# Shaping a nanobody against a DUF4242 domain-containing protein

The target is a DUF4242 domain-containing protein from Gammaproteobacteria.

Target sequence: MSYLVMERTFDEPMLDADLARMGERLGPCLQDHSVQWLRSYLSSDRRRMICTFQAPDAEAVRMAYRTAGYPFERVWQAMVLPTDAGLAPPTS

Starting nanobody: QVQLVESGGGSVQAGGSLRLSCAASGRTFSNRNMAWFRQAPGKERENVAVITANFEDTYYAESVKGRFTISRDNAKNTVYLQMNSLKPEDTAVYYCAADKYNFFGLYFSENYAYWGQGTQVTVSS

Structure prediction before any mutation:
């Protein structure tokens, strides 16, 4: 329903095995809170990550992370640009 | 409920190629991350390759990078594994898998809810 952005930073670079384990632990919790993953961006130094989701609200994302035992820095609701106000309908 | 059927396995000489197919039936194939795993005798099942649903991003085990290519055709509900430059250590039963959660962490078999019955690949020297 809403687009959500989640921000994390890491003291040490995230290895591929760390990312895989995070996904394993978060996956069920995201599903339980109706959080649908869209895509994630990991910085080139692997110390910053942006995840994007669709979810009922930001609290759903926060609860999924808390339940899985993972920290987060910020979760905020977003709109996608360009907006569709006065523009062609989005493609399905 | 997703049903997966692998095909394309067989015997091949080292250096040869095979292409595996995995036909999926049931709902929502296009919304599922898909993977290939393999299991050699006496070894644990291991991830070989992953392709995501949302943007078809791919991941490969280090042992197969540059030799194997995963792809999907959502119109045919099929995922493929092109295996080139095959080696005897690639001998295994290959399994197609579909996830339930649509999230990263796709390296581990525990994130996959649906599995095919497997197809044997044998690479002789």
């Amino acid at each position: 329903m809403s687009y959500l952005v989640m921000e994390r930073t890491f003291d040490e670079p995230m290895l591929d095995a760390d990312l895989a384990r995070m996904g394993e632990r978060l996956g069920p919790c995201l599903q339980d809170h109706s959080v649908q993953w869209l895509r994630s961006y990991l910085s080139s130094d692997r110390r910053r990550m942006i995840c994007t989701f669709q979810a009922p609200d930001a609290e759903a994302v926060r609860m999924a992370y808390r339940t899985a035992g993972y920290p987060f820095e910020r979760v905020w609701q977003a709109m996608v640009l360009p907006t569709d106000a006065g523009l062609a309908p989005p493609t399905s | 409920q997703v049903q997966l059927v692998e095909s394309g396995g067989g015997s091949v000489q080292a250096g040869g190629s095979l292409r595996l197919s995995c036909a999926a039936s049931g709902r929502t194939f296009s919304n599922r991350n898909m993977a290939w795993f393999r299991q050699a005798p006496g070894k644990e099942r291991e991830n070989v390759a992953v392709i995501t649903a949302n943007f078809e991003d791919t991941y490969y085990a280090e042992s197969v990078k540059g030799r194997f290519t995963i792809s999907r055709d959502n119109a045919k509900n099929t995922v493929y594994l092109q295996m080139n430059s095959l080696k005897p250590e690639d001998t295994a039963v290959y399994y197609c898998a579909a996830d339930k959660y649509n999230f990263f962490g796709l390296y581990f078999s525990e994130n996959y809810a649906y599995w095919g019955q497997g197809t044997q690949v044998t690479v002789s020297s």

Nothing here is measured in an assay; all structures and effects on binding are a model's predictions.

## CDR2 and CDR3 against the target's strands and helices

In the first trial, p.Phe55Asp/p.Phe104Ser in the binder (numbered sequentially along each chain) is predicted to produce looser binding than the starting design. That design stays as the reference, the best so far and the base for the next trial. Its Phe55, in CDR2, rests on target strand residues Leu38 and Arg39, while Phe104, in CDR3, meets target Leu19, Met22, Trp37 and Met49. The variant has no reliable bound position. Losing nonpolar surface is a likely cause, though the two replacements cannot be judged separately.

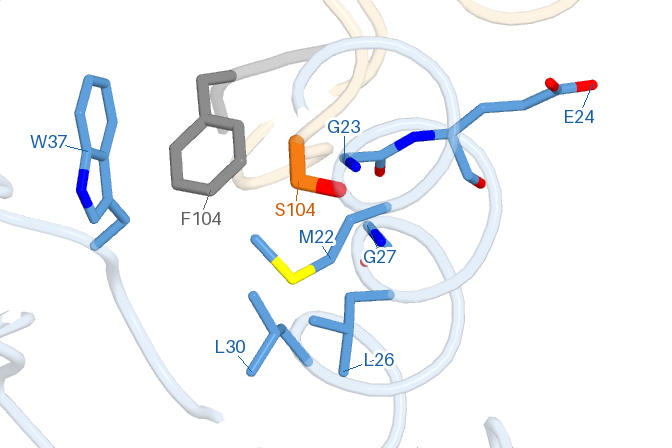
The p.Phe104Ser replacement laid onto the reference pose near target Met22, Leu26 and Trp37, with the old side chain gray, the new one orange and target residues blue. Throughout, dashed lines are the polar contacts of just the one model drawn; some don't hold up in repeat predictions, and the text doesn't count them.

The predicted effect of p.Tyr107Asp on target engagement is a reduction relative to the reference, so tyrosine stays. Binder Tyr107, in CDR3, has no lasting contact with the target, yet the aspartate variant cannot be placed with confidence. Contacts do not explain this; the new charge may disturb the loop itself.

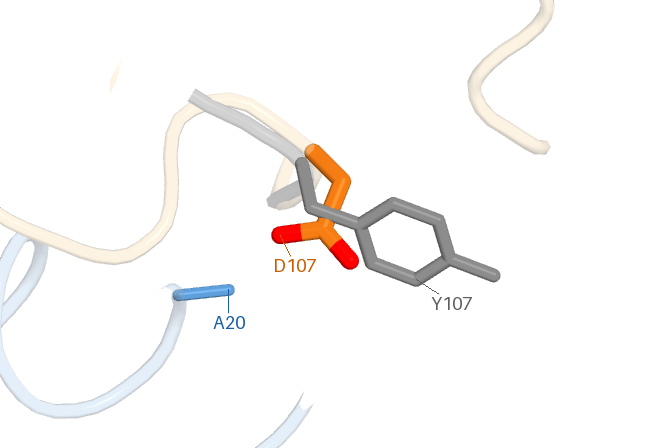
The p.Tyr107Asp replacement laid onto the reference pose, with target Ala20.

Predicted affinity after p.Asn111Met is improved, and this variant becomes the reference. Binder Asn111, in CDR3, only grazes target helix residues Ala20, Gly23 and Glu24, whereas methionine settles against Gly23 and Glu24. Binder Thr52 also gains contact with target Trp37. Glycine leaves a helix surface exposed, and a longer, flexible, nonpolar side chain plausibly covers it better than a short amide.

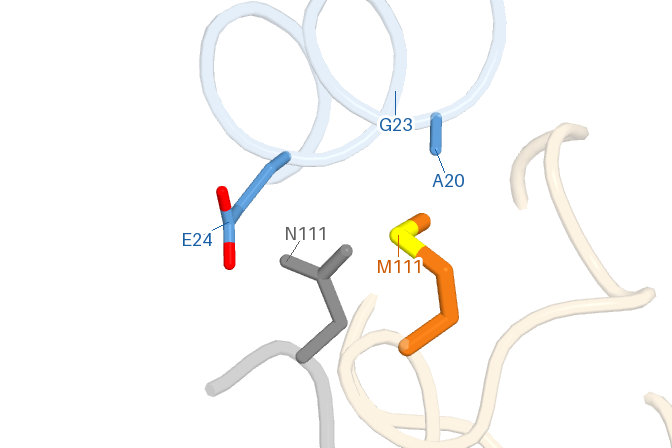
The p.Asn111Met replacement with target Ala20, Gly23 and Glu24.

Placed in the reference, p.Tyr101Ile/p.Asn102Leu shifts predicted binding very unfavorably and is discarded. In CDR3, Tyr101 lies over target Gly27 and Pro28, and its neighbor Asn102 brushes target Gln36 and Trp37. With both replaced, no dependable pose emerges. Branched aliphatic groups may be poor substitutes for the flat ring, the polar amide or both.

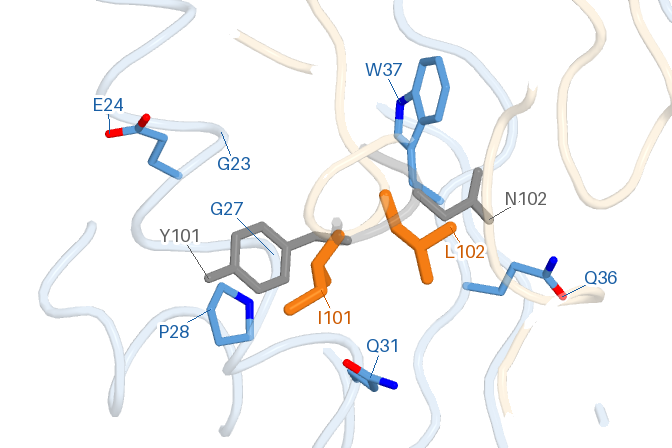
The p.Tyr101Ile/p.Asn102Leu replacements with target Gly27, Pro28, Gln36 and Trp37.

Compared with the reference, p.Gly105Lys is predicted to produce much looser binding, so glycine is kept. Binder Gly105, in CDR3, is just within reach of target Leu19, and the lysine variant finds no convincing position on the target. The site may lack room for a large side chain, or the loop may need backbone angles that glycine adopts most easily.

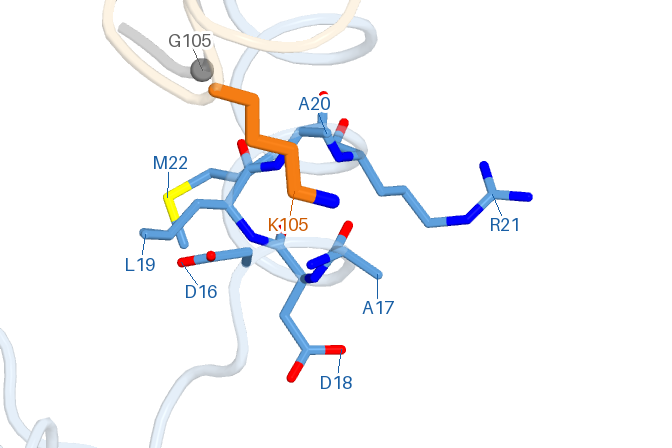
The p.Gly105Lys replacement laid onto the reference pose, with target Asp16, Leu19 and Ala20.

The computed effect of p.Thr52Leu/p.Asn102Ile on engagement is a large reduction, and the reference stands. Binder Thr52, in CDR2, leans on target Trp37, which binder Asn102 also skims. How the variant would sit is uncertain. Both replacements put bulkier, nonpolar groups beside the target strand, so crowding or lost polar interactions could be responsible, at either position.

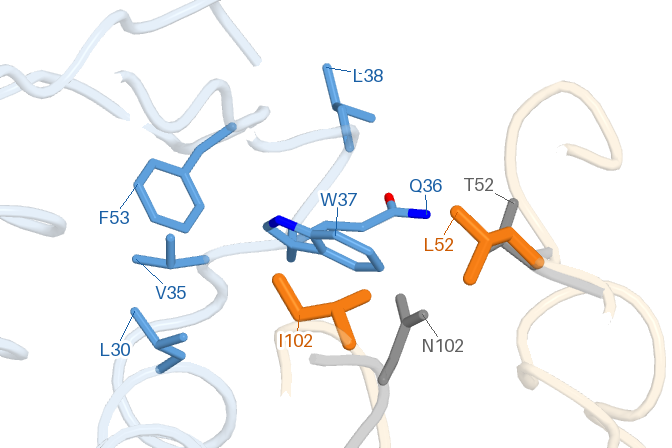
The p.Thr52Leu/p.Asn102Ile replacements laid onto the reference pose, with target Gln36, Trp37 and Leu38.

## The surface around target Trp37, Leu38 and Arg39

Expected affinity after p.Phe55Leu/p.Phe103His is essentially unchanged, and the pair is not carried forward. Binder Leu55 keeps the contacts with target Leu38 and Arg39. In CDR3, His103 still meets target Gly23, Leu26, Leu30 and Trp37, but loses Phe53. Meanwhile, binder Asn102 gains packing and a backbone hydrogen bond with target Trp37, and binder Phe104 reaches target Ser40. The gains and the loss may roughly cancel.

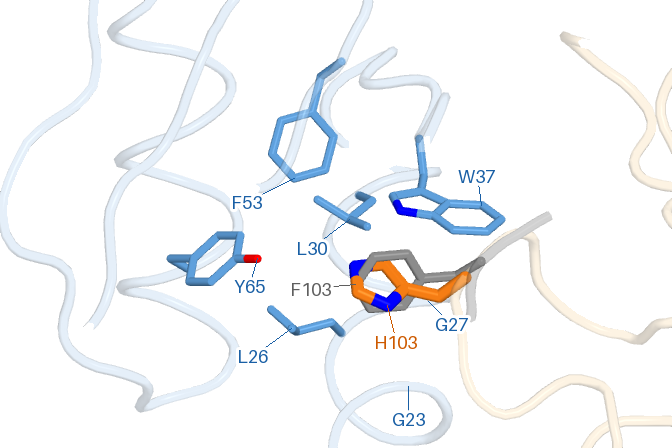
The p.Phe103His replacement with target Gly23, Leu26, Leu30, Trp37 and Phe53.

Introduced into the reference, p.Phe55Gln shifts modelled binding unfavorably and is dropped. It removes the ring that covers target Leu38 and Arg39, and the variant's placement is unreliable. Because this replacement comes alone, it suggests that binder position 55 prefers a nonpolar group, which suits both a leucine partner and the hydrocarbon stem of arginine.

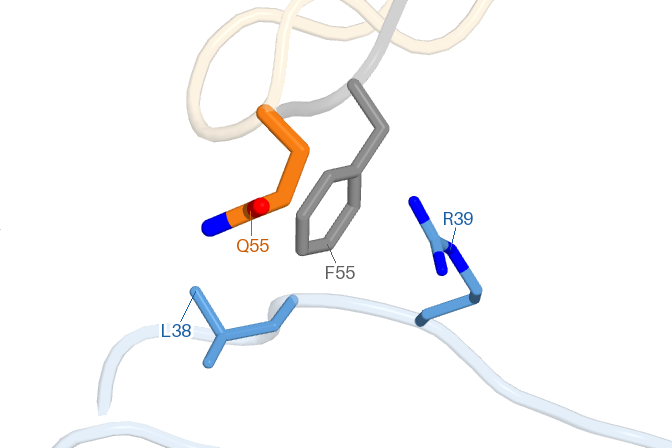
The p.Phe55Gln replacement with target Leu38 and Arg39.

## CDR3 along the target's helical face

Against the reference, p.Tyr107Gly/p.Phe108Tyr is predicted to produce tighter binding, and both replacements are adopted. Binder position 107 has no stable target contact before or after. Binder Tyr108 keeps the phenylalanine's contacts with target Asp16 and Ala20, adds Ala17 and hydrogen-bonds to that residue's backbone. Binder Leu106 now meets target Leu19 and Ala20, and binder Phe104 meets target Ser40. The added hydroxyl is an appealing explanation, but glycine may also let the loop settle differently.

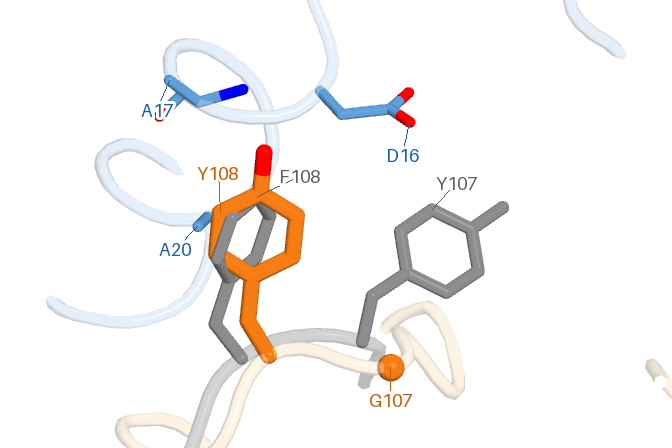
The p.Tyr107Gly/p.Phe108Tyr replacements with target Asp16, Ala17 and Ala20.

The modelled effect of p.Phe103Trp/p.Phe104Leu on engagement is an improvement, giving a new reference. Binder Trp103 retains target Gly23, Leu26, Leu30 and Trp37, adds Met22, Met49 and Phe53, and forms a hydrogen bond to the backbone of target Leu19. Binder Leu104 keeps target Leu19 and Met49, trading Met22 and Ser40 for Trp37.

Tryptophan offers a broader ring and an NH donor, which seem well suited to this mostly hydrophobic pocket between helix and strands. The smaller leucine may make room for it, although neither replacement is tested alone.

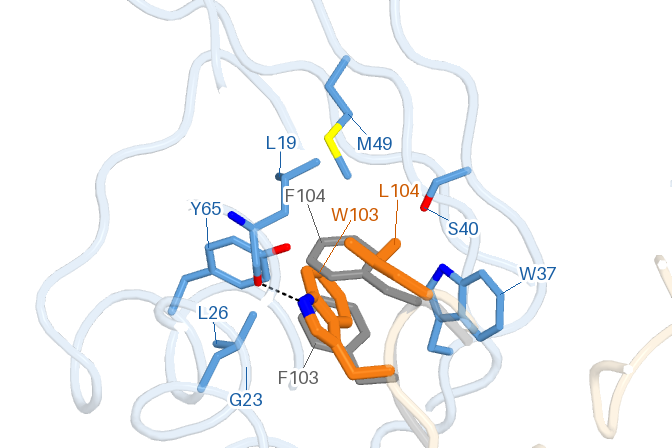
The p.Phe103Trp/p.Phe104Leu replacements with target Leu19, Leu26, Trp37 and Met49.

Computed affinity after p.Asp99Ala is improved, so alanine joins the reference. Neither side chain at this CDR3 position makes a persistent target contact. Elsewhere, binder Leu104 gains target Ser40, binder Trp103 loses target Leu30, and binder Leu106 loses target Leu19 and Ala20. These changes do not account for the result. Removing a charge near the base of the loop may act indirectly, through its shape.

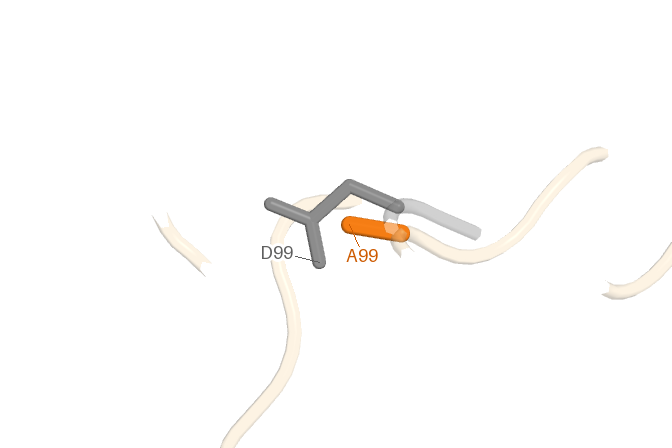
The p.Asp99Ala replacement, with no target residue near enough to be drawn.

Placed in the reference, p.Tyr101Phe leaves predicted binding about where it was, and tyrosine is retained. Either ring lies against target Gly27, Pro28 and Gln31. The hydroxyl therefore appears to matter little here, with the aromatic face probably doing the work against glycine and proline.

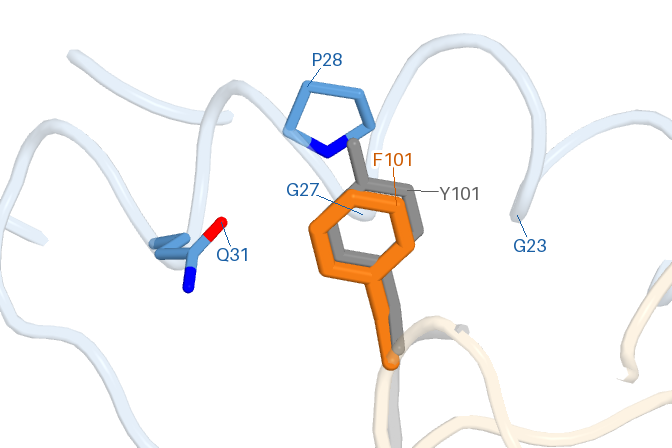
The p.Tyr101Phe replacement with target Gly27, Pro28 and Gln31.

Compared with the reference, p.Tyr101Arg is expected to produce far looser binding and is set aside. Arginine still reaches target Gly27 and Pro28 but loses Gln31, while binder Trp103 regains target Leu30. That small change in contacts hardly explains so large a drop. A flexible, charged chain probably covers this patch less well than the rigid ring shared by tyrosine and phenylalanine.

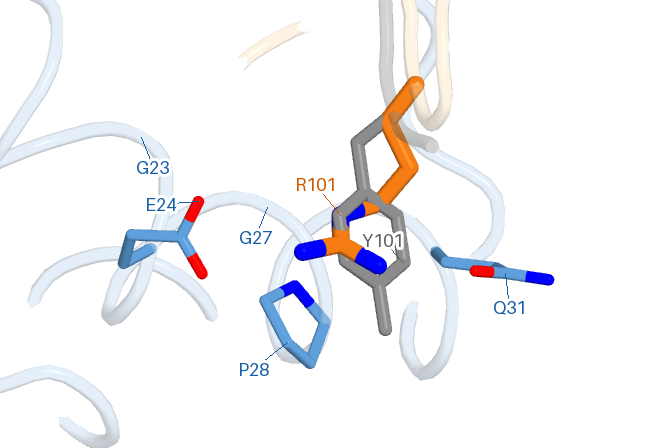
The p.Tyr101Arg replacement with target Glu24, Gly27, Pro28 and Gln31.

## The target's Gln36 strand and the neighboring pocket

The predicted effect of p.Asn54Val/p.Phe55Leu on engagement is an improvement, and both CDR2 replacements enter the reference. Binder Asn54 touches target Leu38 and hydrogen-bonds to the backbone of Trp37; valine gives up that bond and packs against Gln36 and Leu38. Binder Leu55 again preserves the contacts with target Leu38 and Arg39, and binder Trp103 recovers target Leu30. Nonpolar packing may outweigh the lost bond, since burying an amide costs it interactions with water, but the credit belongs to the pair.

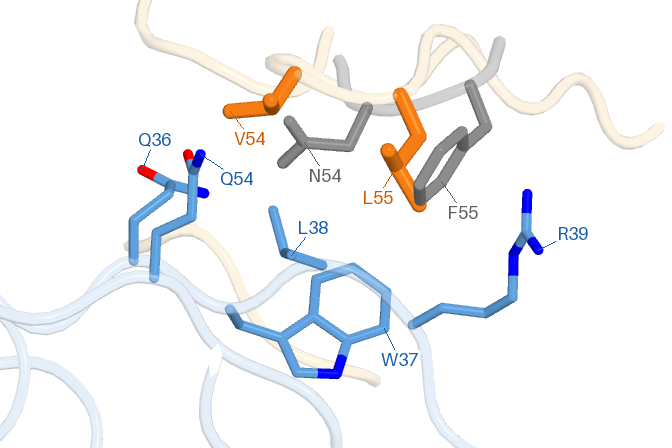
The p.Asn54Val/p.Phe55Leu replacements with target Gln36, Trp37, Leu38 and Arg39.

Modelled affinity after p.Asn31Tyr/p.Gly105Leu is sharply reduced, and neither replacement is kept. Binder position 31, in CDR1, only skims target Gln36 in both designs. Where binder Gly105 grazes target Ala20, leucine presses against Asp16, Leu19 and Ala20. Binder Leu106 gains target Trp37, and binder Tyr108 gains a hydrogen bond to target Asp16. However, binder Trp103, Leu104 and Tyr108 lose target Cys51, Ser40 and Ala17, respectively. Bulk at 105 may displace the loop, which would fit the lysine trial, though Tyr31 could contribute.

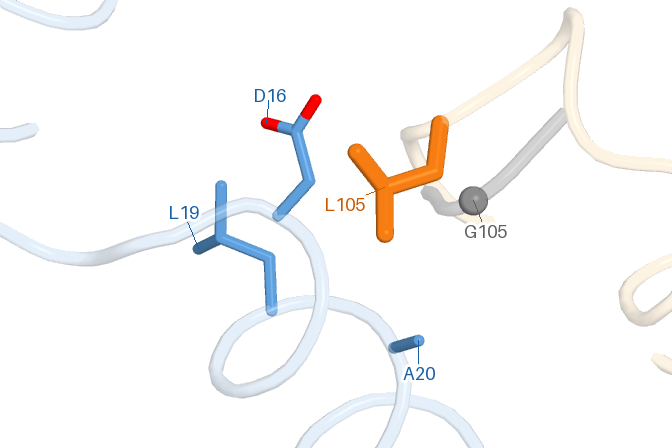
The p.Gly105Leu replacement with target Asp16, Leu19 and Ala20.

Introduced into the reference, p.Thr52Phe/p.Trp103Glu shifts predicted binding very unfavorably and is not adopted. Binder Thr52 by now only brushes target Trp37. Binder Trp103 bonds to the target's Leu19 backbone and sits among its Met22, Gly23, Leu26, Leu30, Trp37, Cys51 and Phe53. The variant yields no trustworthy pose. Burying a carboxylate in that pocket would probably be costly, and a ring at 52 might add crowding.

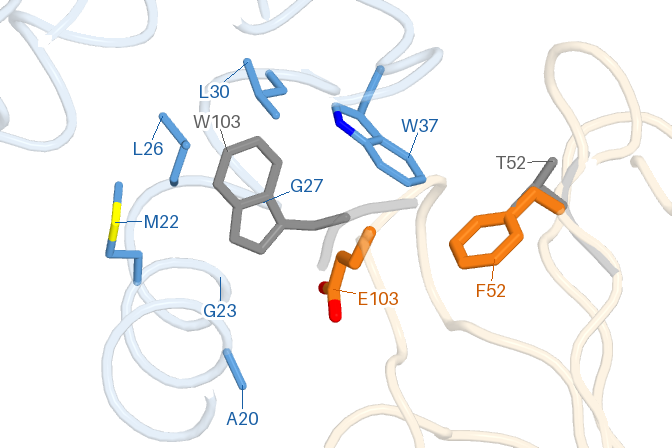
The p.Thr52Phe/p.Trp103Glu replacements laid onto the reference pose, with target Met22, Leu26, Leu30 and Trp37.

## What this target wants from a binder

The best design carries p.Asn54Val/p.Phe55Leu/p.Asp99Ala/p.Phe103Trp/p.Phe104Leu/p.Tyr107Gly/p.Phe108Tyr/p.Asn111Met. It is predicted to bind far better than the starting nanobody, and its interface is modelled with confidence.

Final nanobody: QVQLVESGGGSVQAGGSLRLSCAASGRTFSNRNMAWFRQAPGKERENVAVITAVLEDTYYAESVKGRFTISRDNAKNTVYLQMNSLKPEDTAVYYCAAAKYNWLGLGYSEMYAYWGQGTQVTVSS

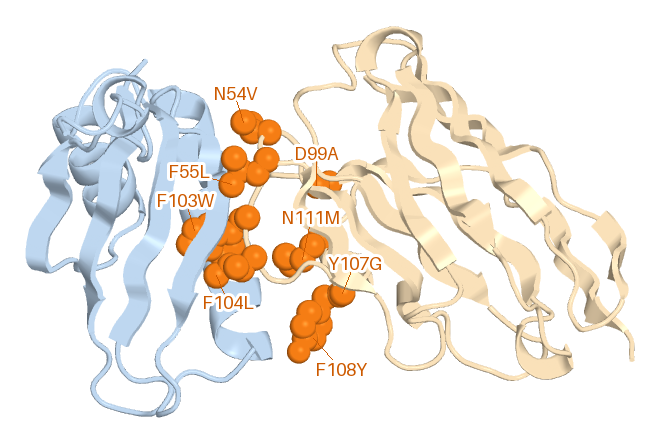
The whole final complex, with the target pale blue, the binder pale orange and side chains that differ from the start as orange spheres.

The predictions favor a CDR3 that fills the hydrophobic pocket between the target's helical face and strands. Binder Trp103 supplies a large ring and a hydrogen bond to the target's Leu19 backbone, with the nonpolar Leu104 alongside it. They also favor an aromatic ring at binder position 101, either tyrosine or phenylalanine, over target Gly27, Pro28 and Gln31. Binder Tyr108, adopted together with Gly107, covers target Asp16, Ala17 and Ala20, and binder Met111 ends up against Ala20 too. Alanine is preferred to aspartate at binder position 99, despite having no steady partner on the target.

Along the strand, the favored design sets nonpolar Val54 and Leu55 against target Gln36, Leu38 and Arg39. It also keeps a salt bridge from binder Asp57 to target Arg39 and has a hydrogen bond from binder Asn102 to target Gln36, though no trial isolates either.

The predictions argue against glutamine at binder position 55, arginine at 101, aspartate at 107 and a large side chain in place of Gly105. Paired replacements also counsel caution, less conclusively, about aspartate at 55, glutamate at 103, serine at 104 and bulky nonpolar groups at 52 or 102.